The target was the CRISPR-associated endonuclease Csy4 from Halomonas, or possibly one domain of it: MLTSHYVSMMYRPNPEMAPGIVFSELVGKLHQALAELAESSVGISFPGYSLAPVGLGYELRLHGPEERLGALMAHPWQRGVRDHLIVSDVLPVPEDVQGHRIVKRRQFKVNLDRDRRRWCRRHGKGWEEALQALPDSVADVPNLPYVRLQSRTNGQHFVLNIETQPLSSVATTEGGFNRYGLSAGASVPWF

The starting design was a 65-residue minibinder: MADEMLDYLEKKIDRYIKNNAKHYLFIFKKMTDEDFERLIKHSKDKEKAKRIKKAIKKIVKEEEQ

Modelled complex:
């Protein structure tokens, strides 16, 4: 089975580093390791994921085949962040899971001034009419849990917004996971 | 941070007891006295933090029998 095993990584109480900072660093290091290993069968989830209040919670899980998780955990990718975590062994997924969820990156494509310029061209009208038709409130995006990463190419910081989709009784394996461990079509067991 | 993490741990204890979610045992076993001291020190409700510590230690002790 594709996601037959897991590793649990729980935030260790720390007055100096908040959970979001720890998980941001962890996901950044995970990305480097997954890319180096050319790994597409390892996914992540956040069992404490919440939209009210917004947050990732205090636990990150790795999901995958036993051998692939074993190889990943033998790689020294978590050096420097592991002291802030309680890390389990590679463990089998329980038989009585709640179901399965897709955990994926959510991106928002909002360029309101570009859309307003296009509206003006389409309707043959001025900017004031475009502002009335496309008010600033159209740009409101949901506040999602996220991690903050740094691009290896240009060094710029960026946000990975994380969407955890509704519980399904059916696991999906098609597409696997990307190099951040986020779904490219595959689900993870939810328990 | 400490108060929210205590709420999270309490939910996991409840799932362990009510739903036989034994997969949390490995995390409970790896929590140290220092972890609990930090949670107690930084929580607004120190009695709740102490109750959660006792519940986790009881779970770990019972599984060793």
């Amino acid at each position: 089975m594709l996601t037959s095993h897991y590793v649990s990584m729980m935030y260790r109480p720390n007055p100096e580093m908040a959970p979001g900072i720890v998980f941001s660093e962890l996901v950044g290091k995970l990305h480097q390791a997954l890319a180096e290993l050319a790994e597409s069968s390892v996914g992540i989830s956040f069992p404490g994921y919440s939209l009210a209040p917004v947050g990732l919670g205090y636990e990150l899980r790795l999901h995958g085949p036993e051998e692939r998780l074993g190889a990943l955990m033998a790689h020294p990718w978590q050096r420097g962040v592991r002291d802030h975590l309680i890390v389990s062994d590679v463990l089998p997924v329980p038989e009585d899971v709640q179901g399965h969820r897709i955990v994926k990156r959510r991106q928002f494509k909002v360029n309101l001034d570009r859309d307003r310029r296009r509206w003006c061209r389409r309707h043959g009208k001025g900017w004031e009419e475009a502002l009335q038709a496309l008010p600033d409130s159209v740009a409101d995006v949901p506040n999602l849990p996220y991690v903050r990463l740094q691009s290896r190419t240009n060094g710029q910081h960026f946000v990975l917004n994380i969407e955890t989709q509704p519980l399904s009784s059916v696991a999906t394996t098609e597409g696997g996971f990307n190099r951040y461990g986020l779904s490219a079509g595959a689900s993870v067991p939810w328990f | 941070m400490a108060d929210e993490m205590l709420d999270y741990l309490e939910k996991k204890i409840d799932r362990y007891i009510k739903n036989n979610a034994k997969h949390y045992l490995f995390i409970f076993k790896k929590m140290t006295d220092e972890d609990f001291e930090r949670l107690i020190k930084h929580s607004k409700d120190k009695e709740k933090a102490k109750r959660i510590k006792k519940a986790i230690k009881k779970i770990v002790k019972e599984e060793e029998q």

The site lay across several target strands and their adjoining loops. The binder's first helix rested against target M10, Y11 and Y58, its second reached target I86, V87 and L91, and its third met the target loop from R12 to P15. All structures and binding outcomes here came from a computational model, and none was measured in an experiment. Each candidate was built from and compared with the baseline, the best design up to that point.

## Candidate 1: L9S and K12W

Both mutations fell in the first helix, where L9 touched target M10 and K12 only grazed target E59. When they were introduced, the predicted complex was much weaker.

W12 reached target M10, but S9 had no lasting contact, and binder R38 lost its hydrogen bond to the target P13 backbone. Removing a hydrophobic leucine may have hurt, as may adding a bulky tryptophan.

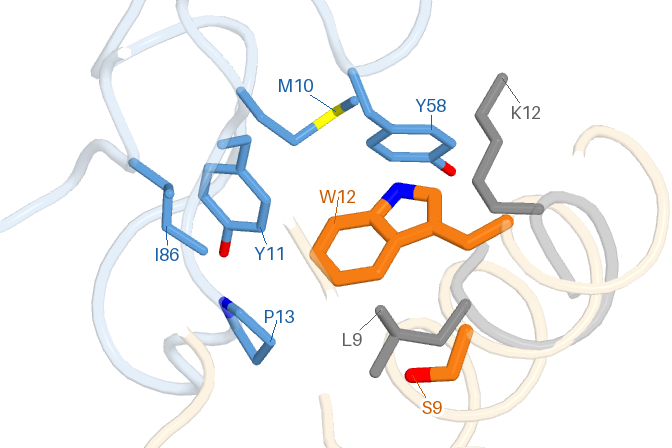
L9S and K12W near target M10, Y11 and Y58, with the old binder laid onto the new pose, old side chains in gray, new ones in orange and target residues in blue. Only one of the repeated predictions is pictured each time, with dashes for its possible hydrogen bonds; the text goes by what most predictions agree on, which may be fewer bonds.

## Candidate 2: Y8M

Binder Y8, in the first helix, lay against target M10, Y58 and E59 and hydrogen-bonded to that glutamate. Put simply, Y8M made the modelled binder stick more tightly, and it became the baseline.

The methionine kept only the contact with target Y58, and binder M1 let go of target P19. These losses did not explain the gain.

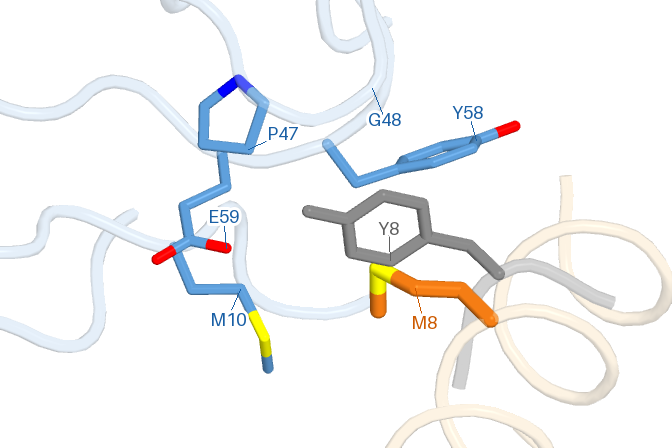
Y8M beside target M10, Y58 and E59.

## Candidate 3: E4F, K30M and R38Q

In the first helix, E4 touched target Y58. In the second, K30 lay against target I86 and hydrogen-bonded to the V87 backbone, while R38 in the third bonded to the target P13 backbone. The predicted effect of the three mutations on binding was strongly negative.

Each replacement still touched the target, but both backbone hydrogen bonds were gone. That loss plausibly mattered, though no single mutation could be blamed.

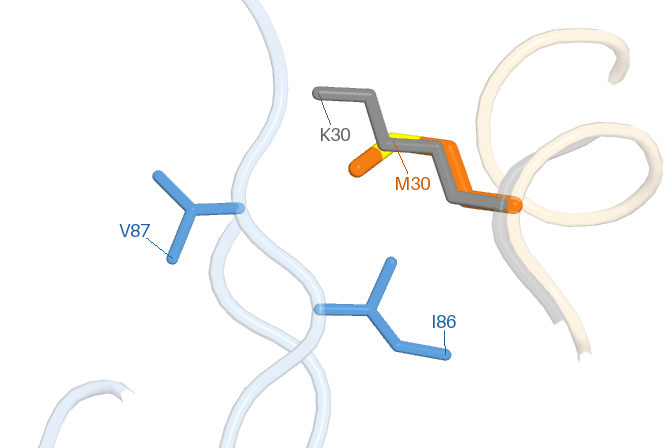
K30M next to target I86 and V87.

## Candidate 4: F26W, R38Y and K50R

F26, in the second helix, touched target S88, D89 and L91. R38 held target P13, and K50 in the fourth helix had no stable partner on the target. Incorporating the three mutations boosted predicted affinity, and all were carried forward.

W26 spread over target S8, I86, V87, S88 and L91. Y38 lay along target P13, N14 and P15, hydrogen-bonding to the N14 backbone, while R50 stayed unengaged. The broad rings probably suited the strand surface and proline-rich loop, although their shares of the gain were unknown.

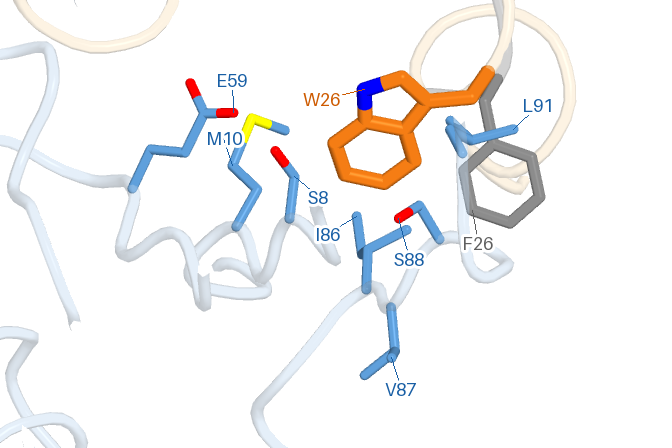
F26W among target S8, I86, V87, S88 and L91.

## Candidate 5: E4D and M31E

Binder E4 hydrogen-bonded to target Y58, and M31, in the loop after the second helix, touched target M10. Relative to the baseline, predicted binding deteriorated sharply.

The model could not place this binder reliably, so there were no new contacts to read. One possible cause was the cost of putting a charge beside a hydrophobic patch.

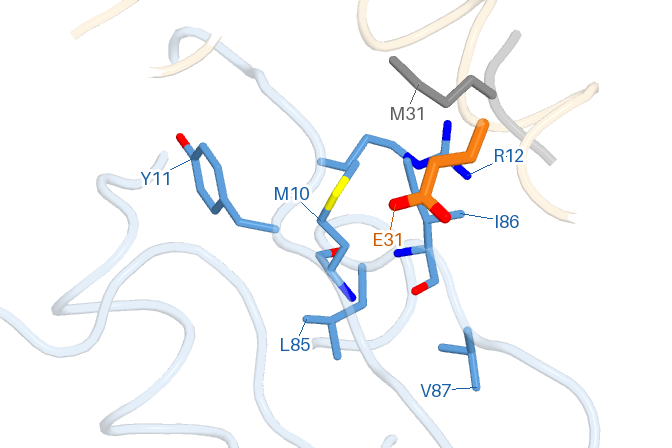
M31E laid onto the earlier design's pose, near target M10, R12 and I86.

## Candidate 6: K30I

Binder K30 still rested on target I86 and bonded to the V87 backbone. When K30I was introduced alone, the computed complex was weaker.

Isoleucine kept the contact with target I86 but lost the hydrogen bond, and binder I27 slipped off I86. Lysine seemed to offer both a hydrocarbon stem for packing and a tip that donated to the backbone.

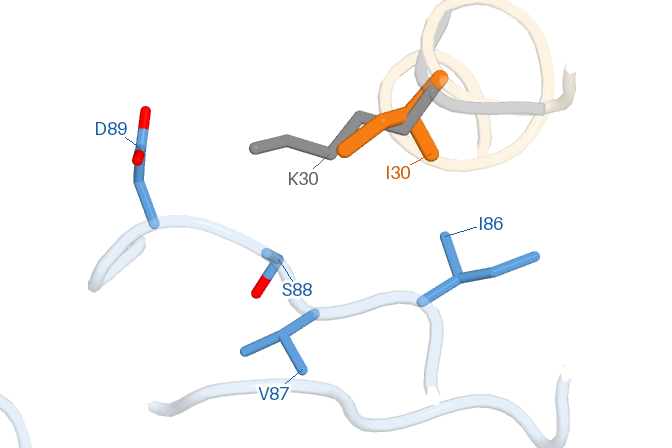
K30I facing target I86, V87, S88 and D89.

## Candidate 7: D35E

D35, in the third helix, formed a salt bridge with target R12. In short, lengthening it to glutamate made the binder hold less tightly in the model.

E35 kept the bridge and added contacts with target P13 and I86, so the contacts did not account for the decline. Perhaps the shorter acid positioned its charge with less strain.

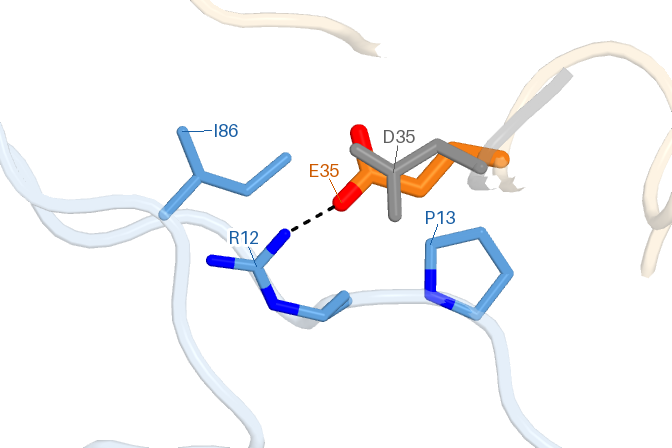
D35E with target R12, P13 and I86.

## Candidate 8: K30E

This mutation reversed the charge of the binder lysine that engaged target I86 and the V87 backbone. Its effect on predicted binding was negative.

E30 still touched target I86, but a carboxylate cannot donate the lysine's hydrogen bond. Binder I27 again lost target I86, and binder K12 came close to the similarly charged target R61. As with isoleucine, the missing bond was a likely cause.

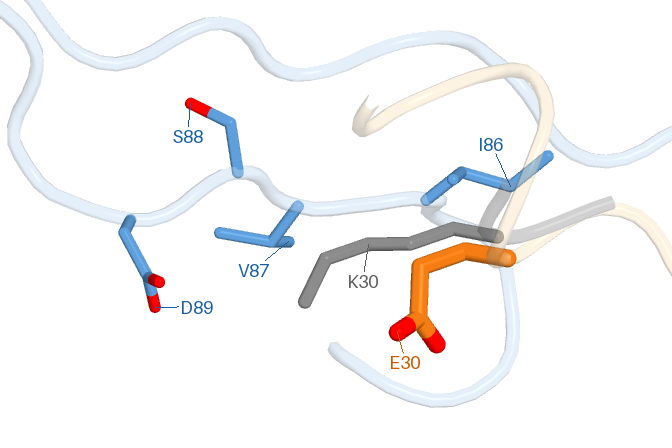
K30E alongside target I86, V87 and D89.

## Candidate 9: K30F and M31F

Phenylalanines replaced binder K30, the partner of target I86 and V87, and its neighbour M31, which touched target M10. Incorporating both greatly reduced predicted affinity.

Both rings met target I86 and F31 retained target M10, but the backbone bond vanished, as did binder I27's contact with I86. Extra hydrophobic bulk apparently did not compensate, and may have crowded the patch.

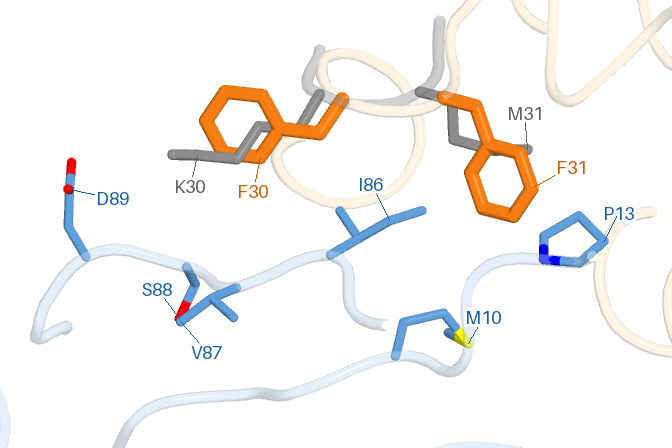
K30F and M31F near target M10, I86 and V87.

## Candidate 10: M5F, W26F and Y38F

M5, in the first helix, nestled among target Y11, P13 and Y58. Binder W26 covered the surface around target S8 and I86, and Y38 followed the target's P13 loop. Against the baseline, modelled binding worsened.

F5 added target M10, but F26 merely brushed target S88, and F38 lacked the hydroxyl that had bonded to target N14. Binder M1 and E4 also left target Y58. Any of these losses could have contributed.

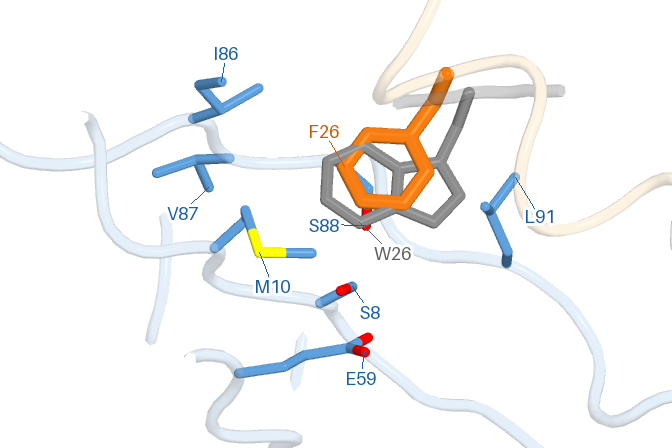
W26F with target S8, I86, S88 and L91.

## Candidate 11: K12R and I27L

Binder K12 formed a salt bridge with target E59, and I27, in the second helix, touched target M10 and I86. With both mutations introduced, the predicted complex was tighter, and this became the baseline.

Binder R12 kept the bridge, though near the positive target R61, and L27 kept the isoleucine's partners. Binder M8 lost target Y58. The contacts offered no clear explanation, leaving a subtly better fit as a guess.

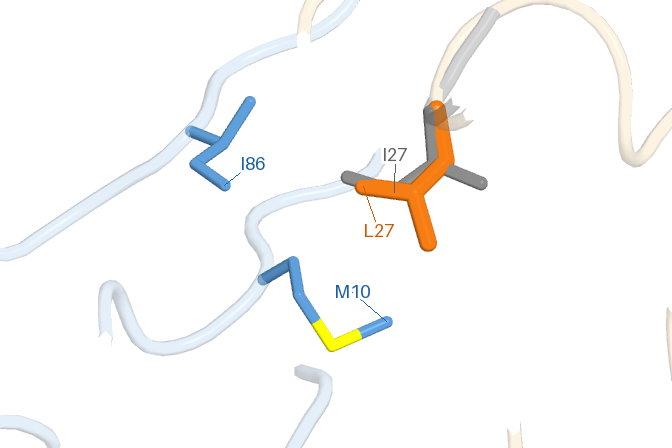
I27L against target M10 and I86.

## Candidate 12: E4Y and W26Y

Binder E4 hydrogen-bonded to target Y58, while W26 spanned target S8, I86 to S88, and L91. Put simply, the two tyrosines loosened the binder's predicted grip.

Y4 touched target Y58 without the hydrogen bond. Y26 gained a bond to target E59 but no longer reached L91, and binder M5 lost target M10. The new polar contact seemed insufficient to offset the losses.

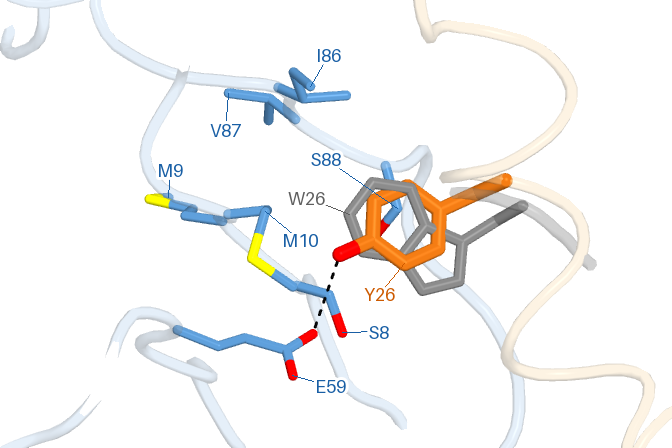
W26Y among target S8, E59, I86 and S88.

## Candidate 13: E4L, M31E and L39Q

In this baseline, E4 bonded to target Y58, M31 only skimmed target I86, and L39 in the third helix leaned on target P13. The combined effect on computed binding was strongly negative.

L4 touched target P13 and Y58 without a hydrogen bond, E31 stayed marginal, and Q39 made no lasting contact. Binder M1 shifted from target Y11 and Y58 toward N14 and P15, suggesting that the binder's N-terminal end had been displaced.

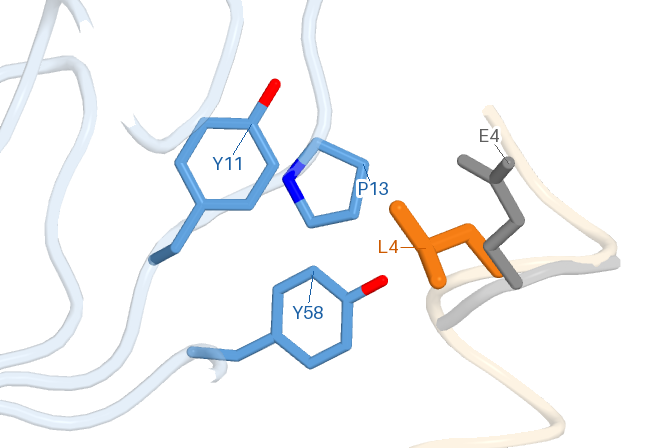
E4L near target Y11, P13 and Y58, with the old binder laid onto the new pose.

## Candidate 14: M1F, M5Y and K30A

The binder's N-terminal M1 shared target Y11, P13 and Y58 with M5, which also reached target M10. K30 ran along target I86 to S88. Incorporating the three mutations lowered expected affinity.

F1 added target P19 and Y5 bonded to the target Y11 backbone. However, A30 scarcely reached target I86 and lost the V87 bond, and binder E4 lost its bond to target Y58. The decline fit the earlier lysine replacements, though the new rings may have contributed.

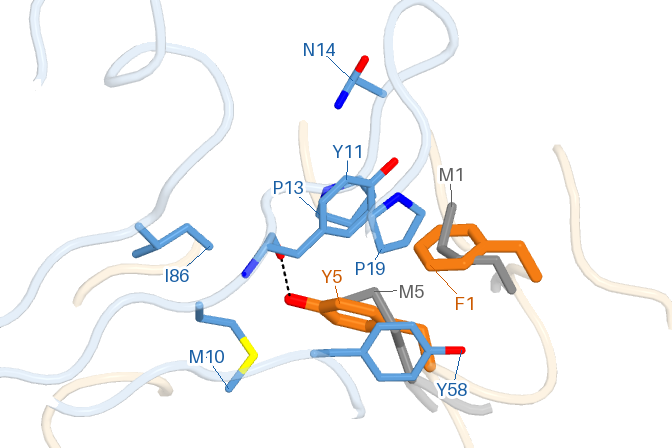
M1F and M5Y around target Y11, P13, P19 and Y58.

## Candidate 15: E4D

This mutation shortened the binder acid that hydrogen-bonded to target Y58. Relative to the baseline, predicted binding stayed about the same, and E4 was retained.

D4 preserved both the contact and the bond, so either acid seemed adequate. That pointed to M31E as the likelier problem in candidate 5, although the baseline had since changed.

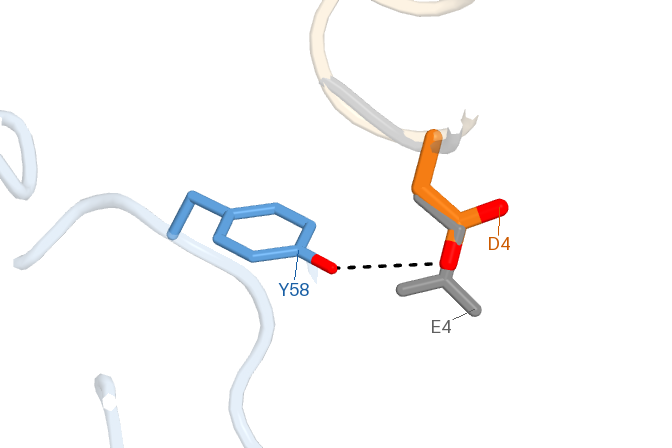
E4D beside target Y58.

## Candidate 16: M5D and Y38N

Binder M5 sat among target M10, Y11, P13 and Y58, and Y38 lined target P13 to P15. When these two mutations were introduced, the modelled complex was far weaker.

D5 retained only target P13, which N38 hardly reached, and the bond to the target N14 backbone disappeared. Binder K30 gained a salt bridge with target D89, but the small polar replacements probably gave up too much hydrophobic contact.

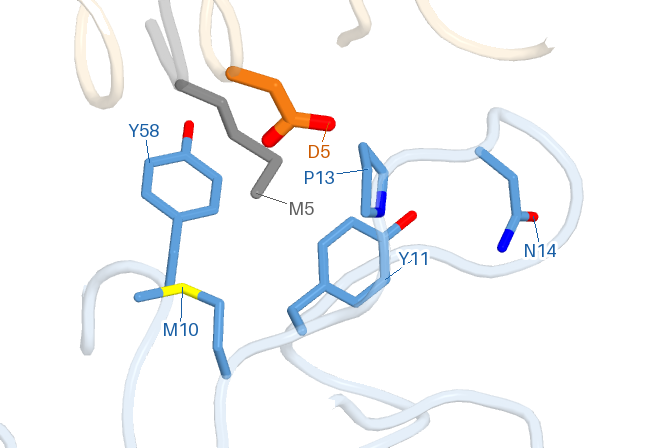
M5D with target M10, Y11, P13 and Y58.

## What this target wanted

Candidate 11 was the best overall, carrying Y8M, K12R, F26W, I27L, R38Y and K50R. It had a confidently modelled interface and was predicted to bind far better than the starting design.

Its sequence was: MADEMLDMLEKRIDRYIKNNAKHYLWLFKKMTDEDFEYLIKHSKDKEKARRIKKAIKKIVKEEEQ

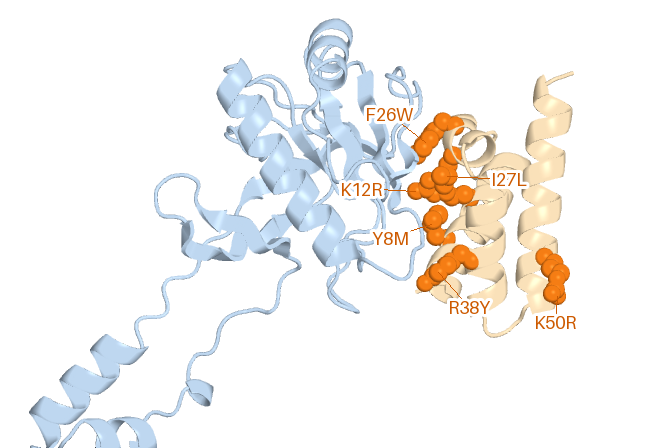
The final complex, with the target in pale blue, the binder in pale orange and side chains that differ from the start as orange spheres.

The predictions favored broad hydrophobic coverage. Binder W26 covered the target surface around S8, I86 and L91, binder Y38 and L39 met the target's P13 loop, and binder M1, M5, M8 and L27 occupied the region around target M10, Y11 and Y58. Methionine beat tyrosine at position 8 on its own, while the evidence for the others came from combined mutations.

They also favored well-placed polar groups: lysine at binder position 30 for the target V87 backbone, aspartate over glutamate at 35 for target R12, and either acid at 4 for target Y58. A positive residue at binder position 12 paired with target E59.

The clearest thing to avoid was replacing binder K30, since every candidate that did so lost the backbone bond and some predicted affinity. With less certainty, the predictions also disfavored glutamate at binder position 31, rings smaller than tryptophan at 26, and small or mid-sized polar side chains at 5, 9, 38 and 39.